The starting design was a 64-residue minibinder that laid two helices against a stretch of loops on a flavodoxin from Campylobacterales. Structures and outcomes alike were inferred from computer predictions, not measured.

The target: MKIALLYGSTHGTTKKIVKKLSDYISFEYDIFNVKDISISTFLLDYELLFFICPTYGDEELQEDMEEFLKYFKFDLTSKKYVICETGNYYGYDNFEFGAKKIIDWHLKNLGATEYYKGFSLDTLPRIDWQSFKKWLDKLNFRIINA

The starting binder: QVINEEDYSPAELAELDELAEILKPKFAKNPAAFGMTKEELDSMLARGDIPALRRLLARVRAAE

Computed backbone of the complex, before any changes:
């Protein structure tokens, strides 16, 4: 499976998470910061799009990711995606992140299918590496046995 | 905006996590009882100020 990891990061926390990702997974992937992508048609060569992106303020999507999605509007029929959002989480059941919802809606409208359940990673007071590892172990197992 | 975990013992990190786990849902249910904005609580958590978070929890529980 050819996999692209696409991330947006303003304050460096999501970039830090992305840099540590290889410690938790064994599948191959190519990494892109969406701010560095000007022409995105090469992403159509990938089978799985793995998004990692923070939610800010009033459920707002990170700025570079928002700009990227304005121009990422191809037919994604047969493409798969998985989304990890990062944020300041006030209880798993009592807080809404926006990044996962916005990206999910965008990709589904283009014909893509969710490959695995998304994850909301709490980064406050510190990054919840334990919960992230549990979710990544499941994702890794699914990809390796696909 | 985040702590340096090397400045904390494992026990202190566990306490910081526990304080956040208790305080965040309480704030979501009754922000007025905290006497602060979400941004102010986020800042306190990001600094990892355990003594301040202990005092906040005690104050919030006393008001319940």
């Amino acid at each position: 499976m050819k996999i692209a990891l696409l991330y947006g990061s303003t304050h460096g926390t999501t970039k830090k998470i992305v840099k540590k990702l290889s410690d938790y997974i064994s599948f191959e992937y190519d990494i892109f910061n969406v701010k560095d992508i000007s022409i995105s048609t090469f992403l159509l060569d990938y089978e799985l799009l793995f998004f990692i992106c923070p939610t800010y303020g009033d459920e707002e999507l990170q700025e570079d990711m928002e700009e990227f999605l304005k121009y990422f509007k191809f037919d994604l029929t047969s493409k798969k995606y998985v989304i990890c959002e990062t944020g300041n989480y006030y209880g798993y059941d009592n807080f809404e992140f926006g990044a996962k919802k916005i990206i999910d809606w965008h990709l589904k409208n283009l014909g893509a299918t969710e490959y695995y359940k998304g994850f909301s990673l709490d980064t406050l007071p510190r990054i919840d590496w334990q919960s992230f590892k549990k979710w990544l172990d499941k994702l890794n197992f699914r990809i390796i046995n696909a | 905006q985040v702590i340096n975990e090397e400045d904390y013992s494992p026990a202190e990190l566990a306490e910081l996590d526990e304080l956040a786990e208790i305080l965040k849902p309480k704030f979501a249910k009754n922000p007025a009882a905290f006497g602060m904005t979400k941004e102010e609580l986020d800042s306190m958590l990001a600094r990892g100020d355990i003594p301040a978070l202990r005092r906040l929890l005690a104050r919030v529980r006393a008001a319940e």

The binder gripped two neighboring patches. Its Lys24, Phe27, Lys38, Leu41 and Asp42 surrounded target Tyr90, while its Leu13, Leu16, Ala20 and Leu45 covered the target loop from Leu124 to Arg126. Binder Glu5 and Asp17 formed salt bridges with target Arg126, and binder Lys24 formed one with target Asp122. In each round, a script made one or two mutations in the running best, the most favorably predicted binder up to that point.

The first round changed isoleucine 3 to leucine and arginine 55 to glutamate. Ile3, in the binder's opening loop, had rested on target Arg126, while Arg55, in the third helix, had no stable contact. Predicted binding strength was higher than for the starting design, and both mutations were carried forward. Leu3 only grazed target Pro125, Glu55 stayed clear, and binder Leu45 lost its packing on that proline, so the contacts did not explain the gain.

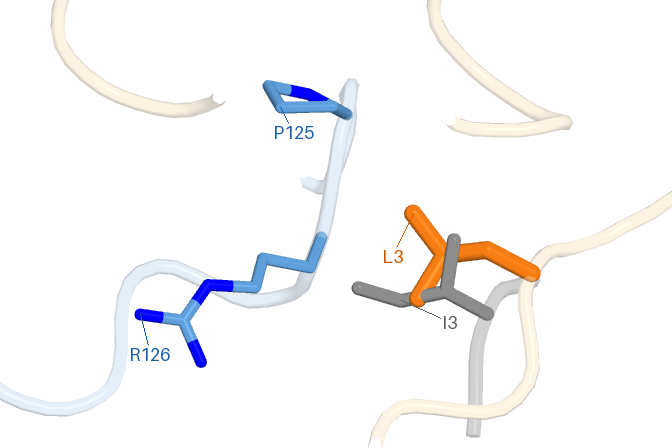
Isoleucine 3 to leucine near target Pro125 and Arg126, with the old side chain gray, the new one orange and target residues blue. Dashes in these pictures mark polar contacts in a single prediction; the text goes by what most predictions agree on, which may be fewer bonds.

Round two changed leucine 3 to aspartate and lysine 38 to glutamate, a residue in the second helix that had leaned on target Tyr90. The variant was predicted to preserve affinity, and the running best stayed as it was. Asp3 formed a salt bridge with target Lys16, and Glu38 still touched Tyr90. The ring may have needed only a carbon chain to lie against, although opposing effects of the two mutations could also have canceled.

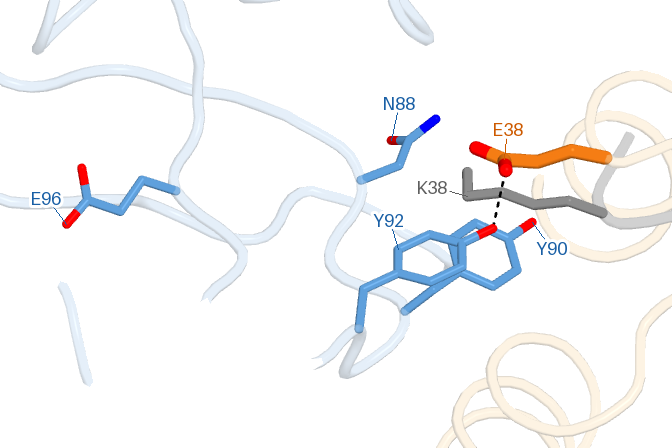
Lysine 38 to glutamate, with target Asn88, Tyr90, Tyr92 and Glu96.

Next came aspartate 17 to asparagine and lysine 38 to arginine, altering the first helix's salt bridge to target Arg126 and a contact with target Tyr90. Against the running best, the computed outcome was strongly negative, and the pair was dropped. No reliable binding arrangement emerged, so neither the lost charge nor arginine's broader tip could be singled out.

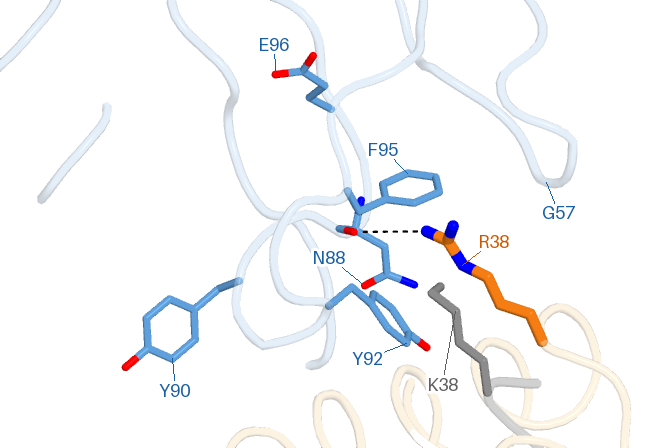
Lysine 38 to arginine, with target residues including Asn88, Tyr90 and Glu96.

Round four changed leucine 13 to methionine and alanine 46 to arginine. Leu13 had packed against target Arg126, and Ala46 had brushed target Leu124 and Pro125. In silico, the pair lowered affinity. Met13 kept its contact and Arg46 reached target His11 and Leu124, but binder Phe27 and Leu41 came away from target Tyr90. The added reach may have cost a closer fit around that ring.

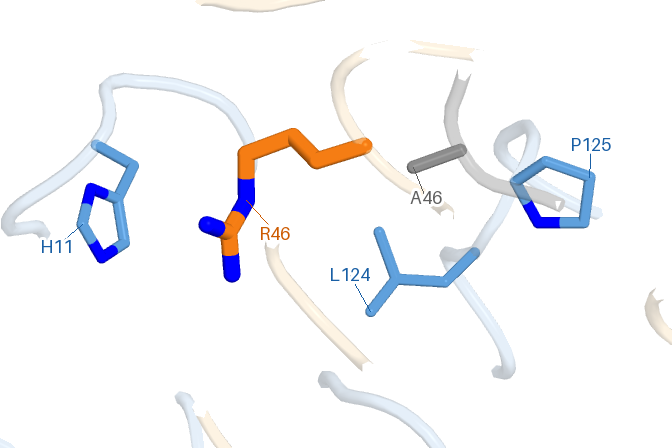
Alanine 46 to arginine, with target His11, Leu124 and Pro125.

Round five changed phenylalanine 27 to proline and leucine 41 to isoleucine, both at positions that packed on target Tyr90. Predicted binding strength fell far below the running best, and the binder's placement became uncertain. Proline interrupts a helix's backbone hydrogen bonds, and isoleucine branches closer to the backbone than leucine, so either could have distorted the tyrosine's seat.

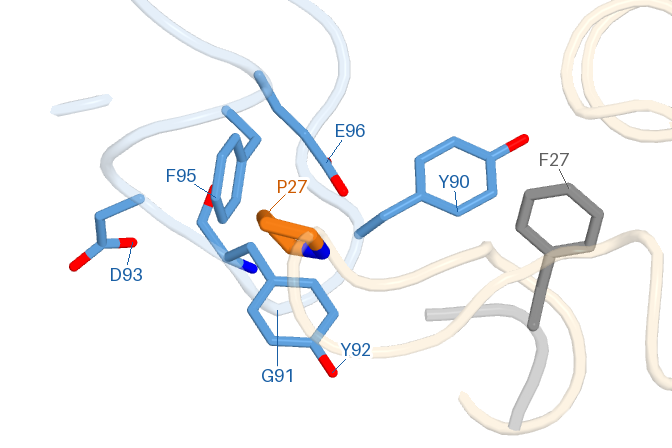
Phenylalanine 27 to proline, overlaid on the earlier design's pose, with target residues including Tyr90, Gly91 and Phe95.

Leucine 13 to tyrosine and aspartate 17 to threonine followed, replacing a packing partner and a charged partner of target Arg126. The variant was predicted to be strongly affinity-lowering. It had no dependable pose to inspect, but changing two of the arginine's neighbors at once may have unsettled that end of the interface.

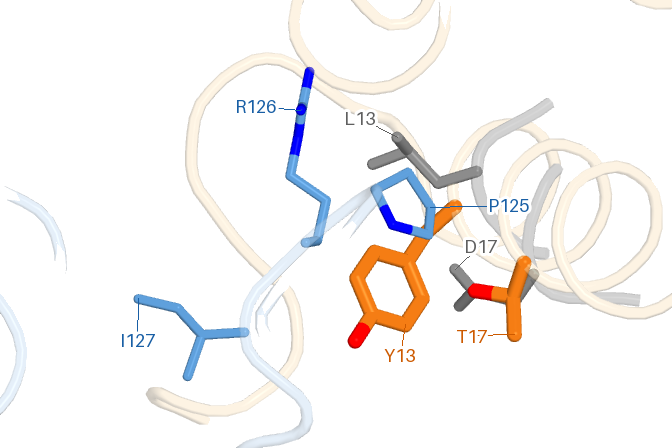
Leucine 13 to tyrosine and aspartate 17 to threonine, with target Pro125, Arg126 and Ile127.

Round seven made one mutation, glutamate 21 to arginine, at a first-helix position with no lasting target contact. The computed outcome was positive for binding, and this became the running best. Arg21 made no lasting contact either, and binder Lys24 stopped packing on target Leu124. The contacts offered no explanation, though a positive charge might have better suited a site containing target Asp122 and Asp128.

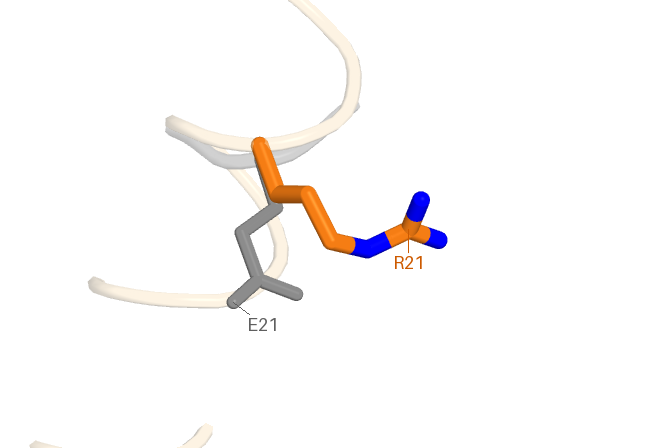
Glutamate 21 to arginine, with no target residue close enough to be drawn.

Round eight changed lysine 24 to glutamine and alanine 46 to methionine. Besides its salt bridge to target Asp122, Lys24 had packed on target Tyr90 and hydrogen-bonded to the target backbone at Tyr89 and Leu124, whereas Ala46 made only glancing contacts. In silico, affinity went down. The binder shifted, with Gln24 bonding to target Asn88 and the Tyr90 backbone, and Met46 meeting target Leu124. Binder Phe27, Ala28 and Lys38 all left Tyr90. A neutral amide probably could not tie the two target loops together as lysine had.

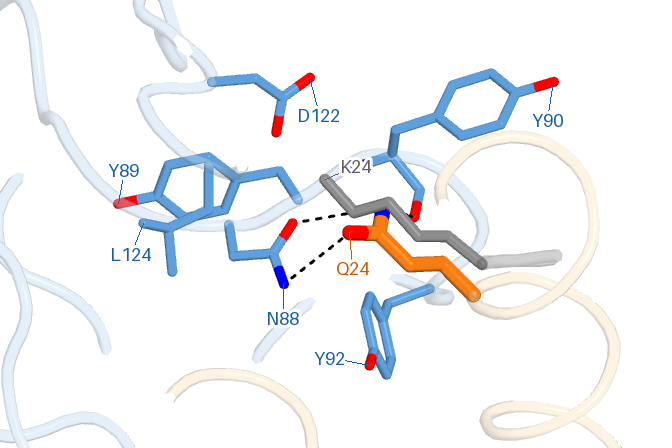
Lysine 24 to glutamine, with target residues including Asn88, Tyr90, Asp122 and Leu124.

Round nine changed phenylalanine 27 to methionine and aspartate 42 to leucine. Both had packed on target Tyr90, and Asp42 had also hydrogen-bonded to it and touched target Leu124. Binding was predicted to be weaker than for the running best. Met27 made no consistent contact, and Leu42 kept only Leu124. The tyrosine had lost an aromatic neighbor and a polar partner together, and either could have mattered.

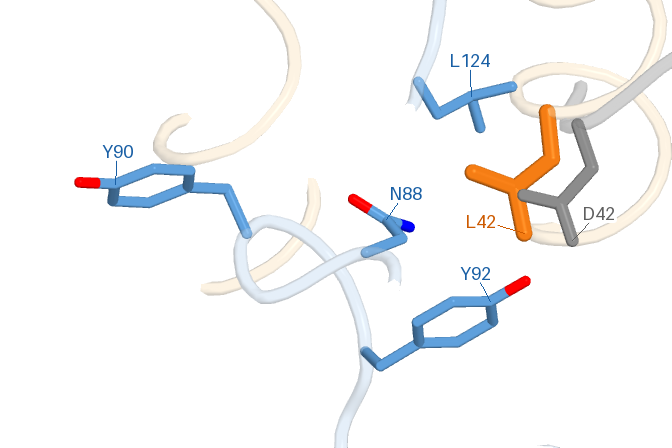
Aspartate 42 to leucine, with target Asn88, Tyr90, Tyr92 and Leu124.

Round ten lengthened two side chains, aspartate 17 to glutamate and alanine 28 to leucine. The first had been paired with target Arg126, and the second had sat against target Tyr90. The prediction marked this variant as sharply affinity-lowering. Yet Glu17 kept the salt bridge and Leu28 still touched the tyrosine. Crowding was possible, but the contacts did not account for so large a drop.

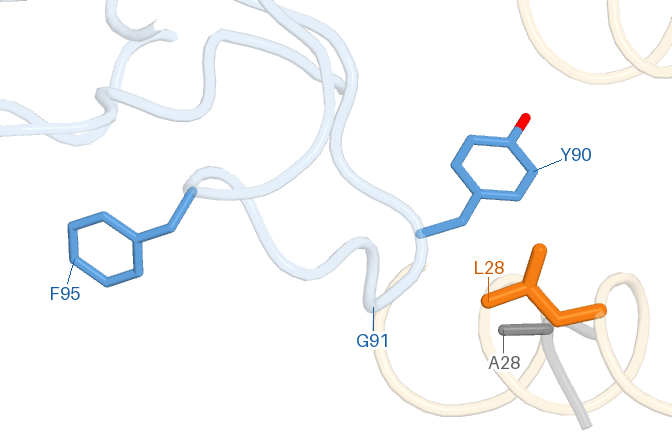
Alanine 28 to leucine, with target Tyr90, Gly91 and Phe95.

Round eleven changed only leucine 13 to threonine, in the first helix where it lay against target Arg126. Compared with the running best, the computed result was strongly negative. Thr13 hardly reached the arginine, the binder moved, its Glu5 lost the salt bridge to Arg126, and its Leu45 left target Leu124. Leucine's size and shape probably supported the arginine's long carbon chain in a way that a short, polar side chain could not.

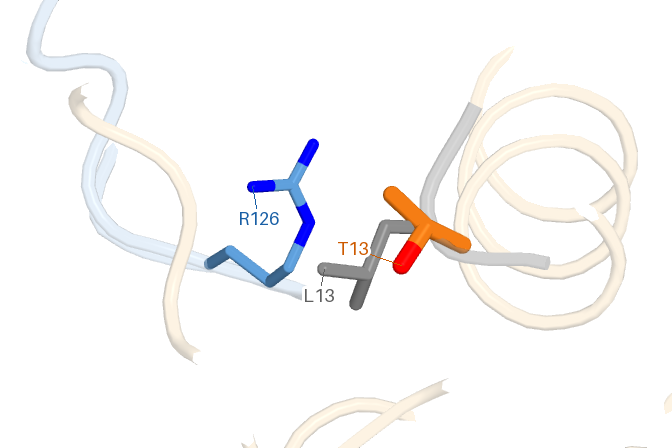
Leucine 13 to threonine, beside target Arg126.

Round twelve changed proline 25 to tryptophan and aspartate 42 to methionine. Pro25 had only skimmed target Tyr90, while Asp42 had hydrogen-bonded to it. In silico, the pair reduced affinity. In a shifted pose, Trp25 found no regular partner and Met42 packed only on target Leu124. As with leucine at position 42, the hydrogen bonds to Tyr90 disappeared, a plausible part of the cost.

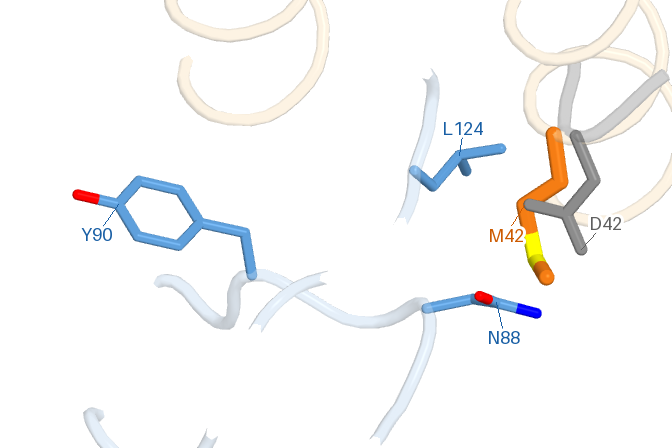
Aspartate 42 to methionine, with target Asn88, Tyr90 and Leu124.

Round thirteen revisited the same two neighbors of target Tyr90, with proline 25 to isoleucine and aspartate 42 to glutamate. Predicted binding strength was much lower than for the running best. Ile25 packed on the tyrosine, but the binder shifted and its Phe27 and Ala28 let go. Glu42 bonded to target Asn88 and no longer to Tyr90, suggesting that length mattered as well as charge, though Ile25 might have driven the movement.

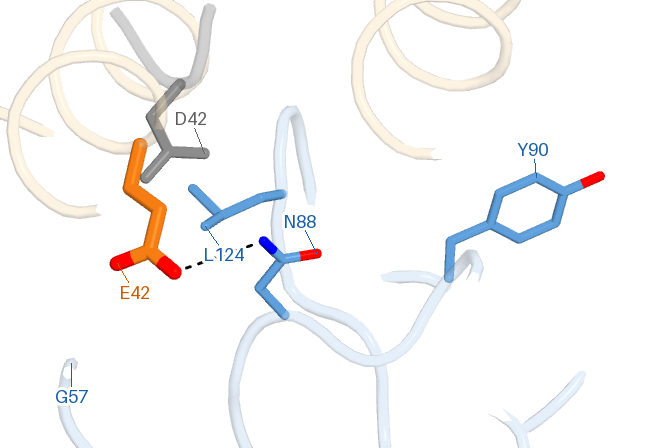
Aspartate 42 to glutamate, with target Gly57, Asn88, Tyr90 and Leu124.

Round fourteen changed lysine 24 to serine and lysine 38 to tyrosine. Both lysines had flanked target Tyr90, and Lys24 had also reached target Asp122. The variant was predicted to lower affinity severely. The binder slid, bringing Ser24 to target Asn88 and Tyr92, and Tyr38 to target Gly57, while binder Phe27, Ala28 and Leu41 left Tyr90. Both variants lacking Lys24 had now moved, consistent with an anchoring role, although each carried a second mutation.

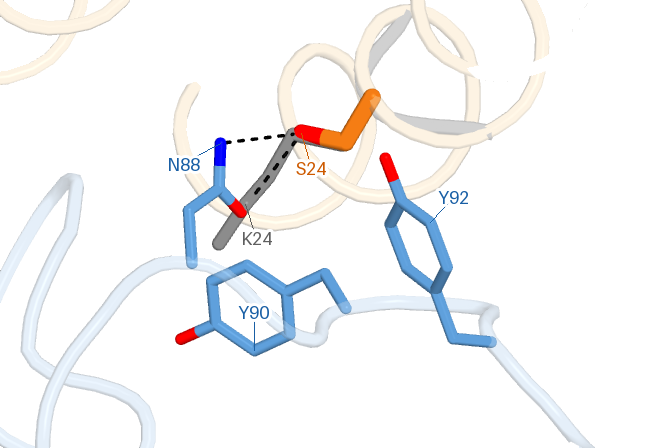
Lysine 24 to serine, with the old binder overlaid on the new pose beside target Asn88, Tyr90 and Tyr92.

Round fifteen combined aspartate 17 to asparagine with phenylalanine 27 to tyrosine, at the salt bridge to target Arg126 and the aromatic contact with target Tyr90. The computed outcome was favorable, and both mutations joined the running best. Tyr27 kept the ring contact, while Asn17 bonded to the backbone of target Ile127 and packed on target Asp128. In the shifted pose, binder Arg21 gained a salt bridge to Asp128 and a hydrogen bond to target Ser131, and binder Lys24 traded its bond to target Tyr89 for one to Asn88.

A neutral amide may have sat more comfortably beside Asp128 than an acid would, though neither mutation was tested alone. Asn17 had also appeared in round three, with Arg38 and without Arg21 or Tyr27, so its effect probably depended on its company.

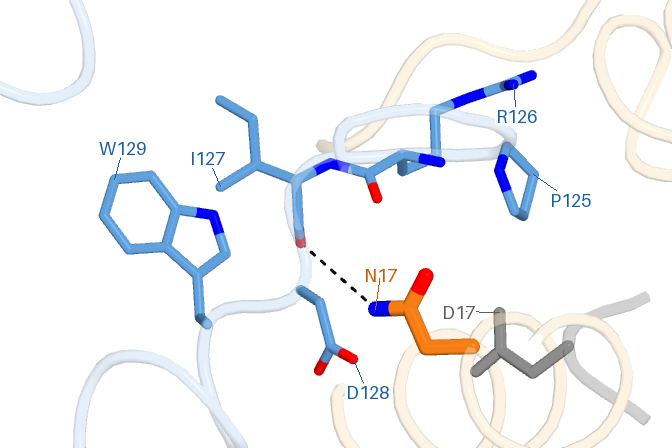
Aspartate 17 to asparagine, with the target segment from Pro125 to Trp129.

Round sixteen changed just aspartate 42 to valine, at a residue now hydrogen-bonded to target Asn88 and Tyr90. In silico, this lowered affinity. Val42 retained only the packing on target Leu124, binder Lys24 lost its bond to Asn88, and binder Tyr27 and Leu41 left Tyr90. This single mutation gave the clearest sign that Asp42 helped organize the contacts around the tyrosine.

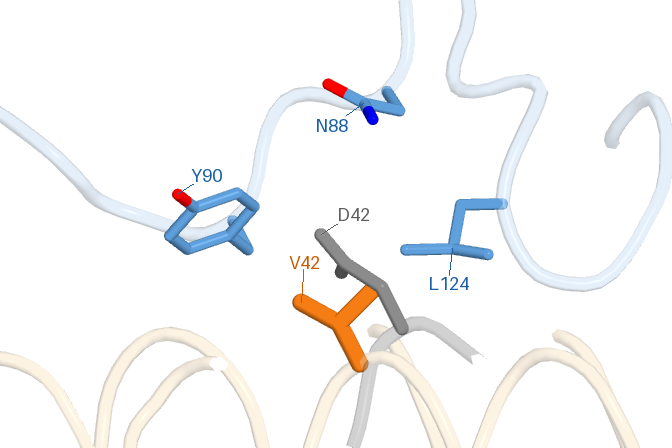
Aspartate 42 to valine, with target Asn88, Tyr90 and Leu124.

Round seventeen changed leucine 16 to glutamate and aspartate 42 to leucine, replacing a contact with target Pro125 and the hydrogen bonds to target Asn88 and Tyr90. Predicted binding was far weaker than for the running best, with no trustworthy pose. Leu42 had accompanied a smaller loss in round nine, so a charge facing the nonpolar proline ring may have added to the damage.

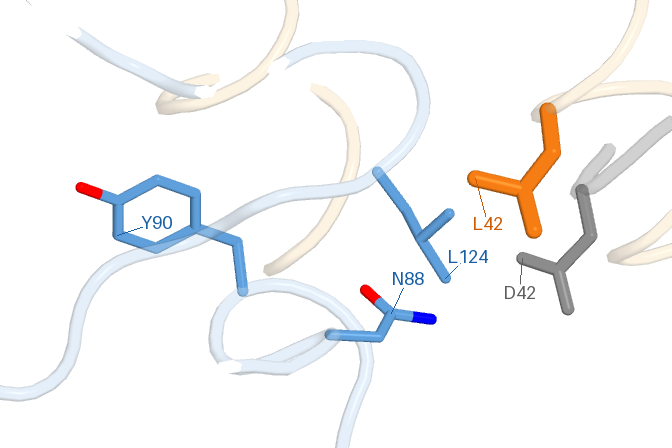
Aspartate 42 to leucine, shown with target Asn88, Tyr90 and Leu124.

Round eighteen changed leucine 16 to phenylalanine and arginine 21 to lysine. Leu16 had rested on target Pro125, and Arg21 had engaged target Asp128 and Ser131. The variant was predicted to be heavily affinity-lowering, and its position on the target was unresolved. Phenylalanine may have been too bulky, or lysine less able to hold two partners than arginine's branched tip.

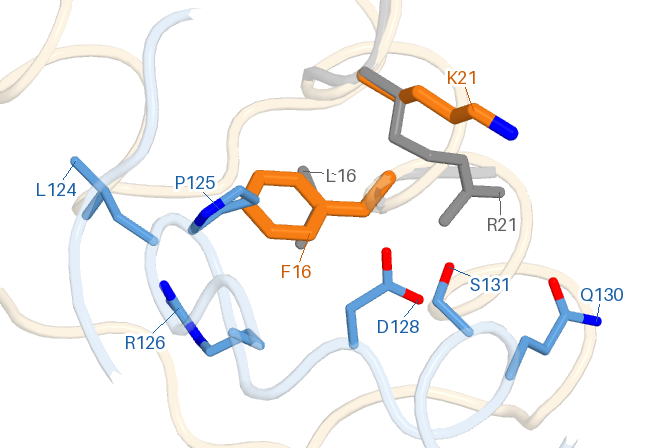
Leucine 16 to phenylalanine and arginine 21 to lysine, overlaid on the earlier design's pose, with target residues including Pro125, Asp128 and Ser131.

Round nineteen changed leucine 45 to histidine, in the second helix where it packed on target Leu124 and Pro125. Against the running best, the computed outcome was strongly negative, and no convincing pose was found. A flat, polar ring was probably a poor match for those two nonpolar side chains.

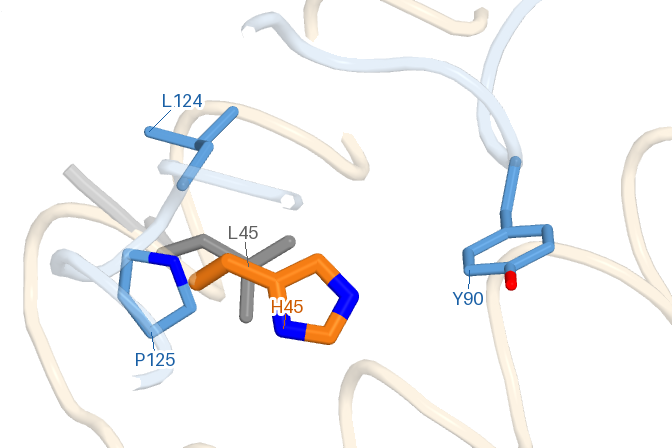
Leucine 45 to histidine, with target Tyr90, Leu124 and Pro125.

The best design overall was therefore the one from round fifteen, carrying Leu3, Asn17, Arg21, Tyr27 and Glu55. Its interface was confidently modelled, and its predicted binding was far better than that of the start.

The final binder: QVLNEEDYSPAELAELNELARILKPKYAKNPAAFGMTKEELDSMLARGDIPALRELLARVRAAE

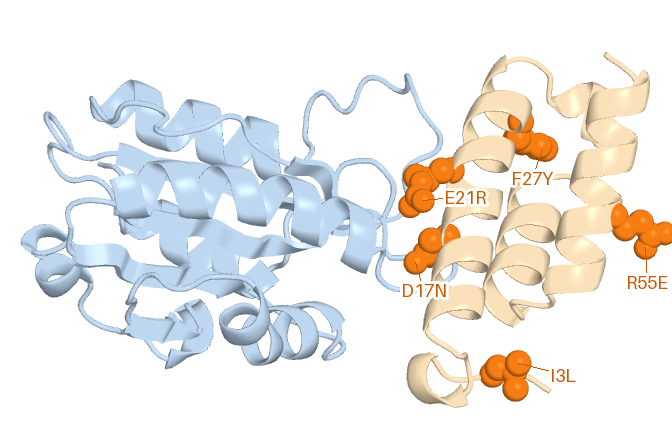
The whole final complex, with the target pale blue, the binder pale orange and the side chains that differ from the start as orange spheres.

For this target, the predictions favored a close enclosure of its Tyr90, built from the binder's aromatic residue at 27, small Ala28, Lys38 and Leu41. They favored a short acid at binder position 42 to bond with target Asn88 and Tyr90, and a long, positive lysine at 24 to reach target Asp122 and the Leu124 backbone. Over the target's Leu124 to Arg126, they favored leucines at binder positions 13, 16 and 45. Binder Arg21, with Asn17 alongside, extended the interface to target Asp128 and Ser131.

The single mutations argued most directly against polar replacements at binder positions 13 and 45 and a nonpolar one at 42. The paired mutations also cautioned against losing Lys24, putting proline at 27, or adding bulk at 16, 28 and 46. New contacts elsewhere rarely made up, in the predictions, for loosening the hold on target Tyr90.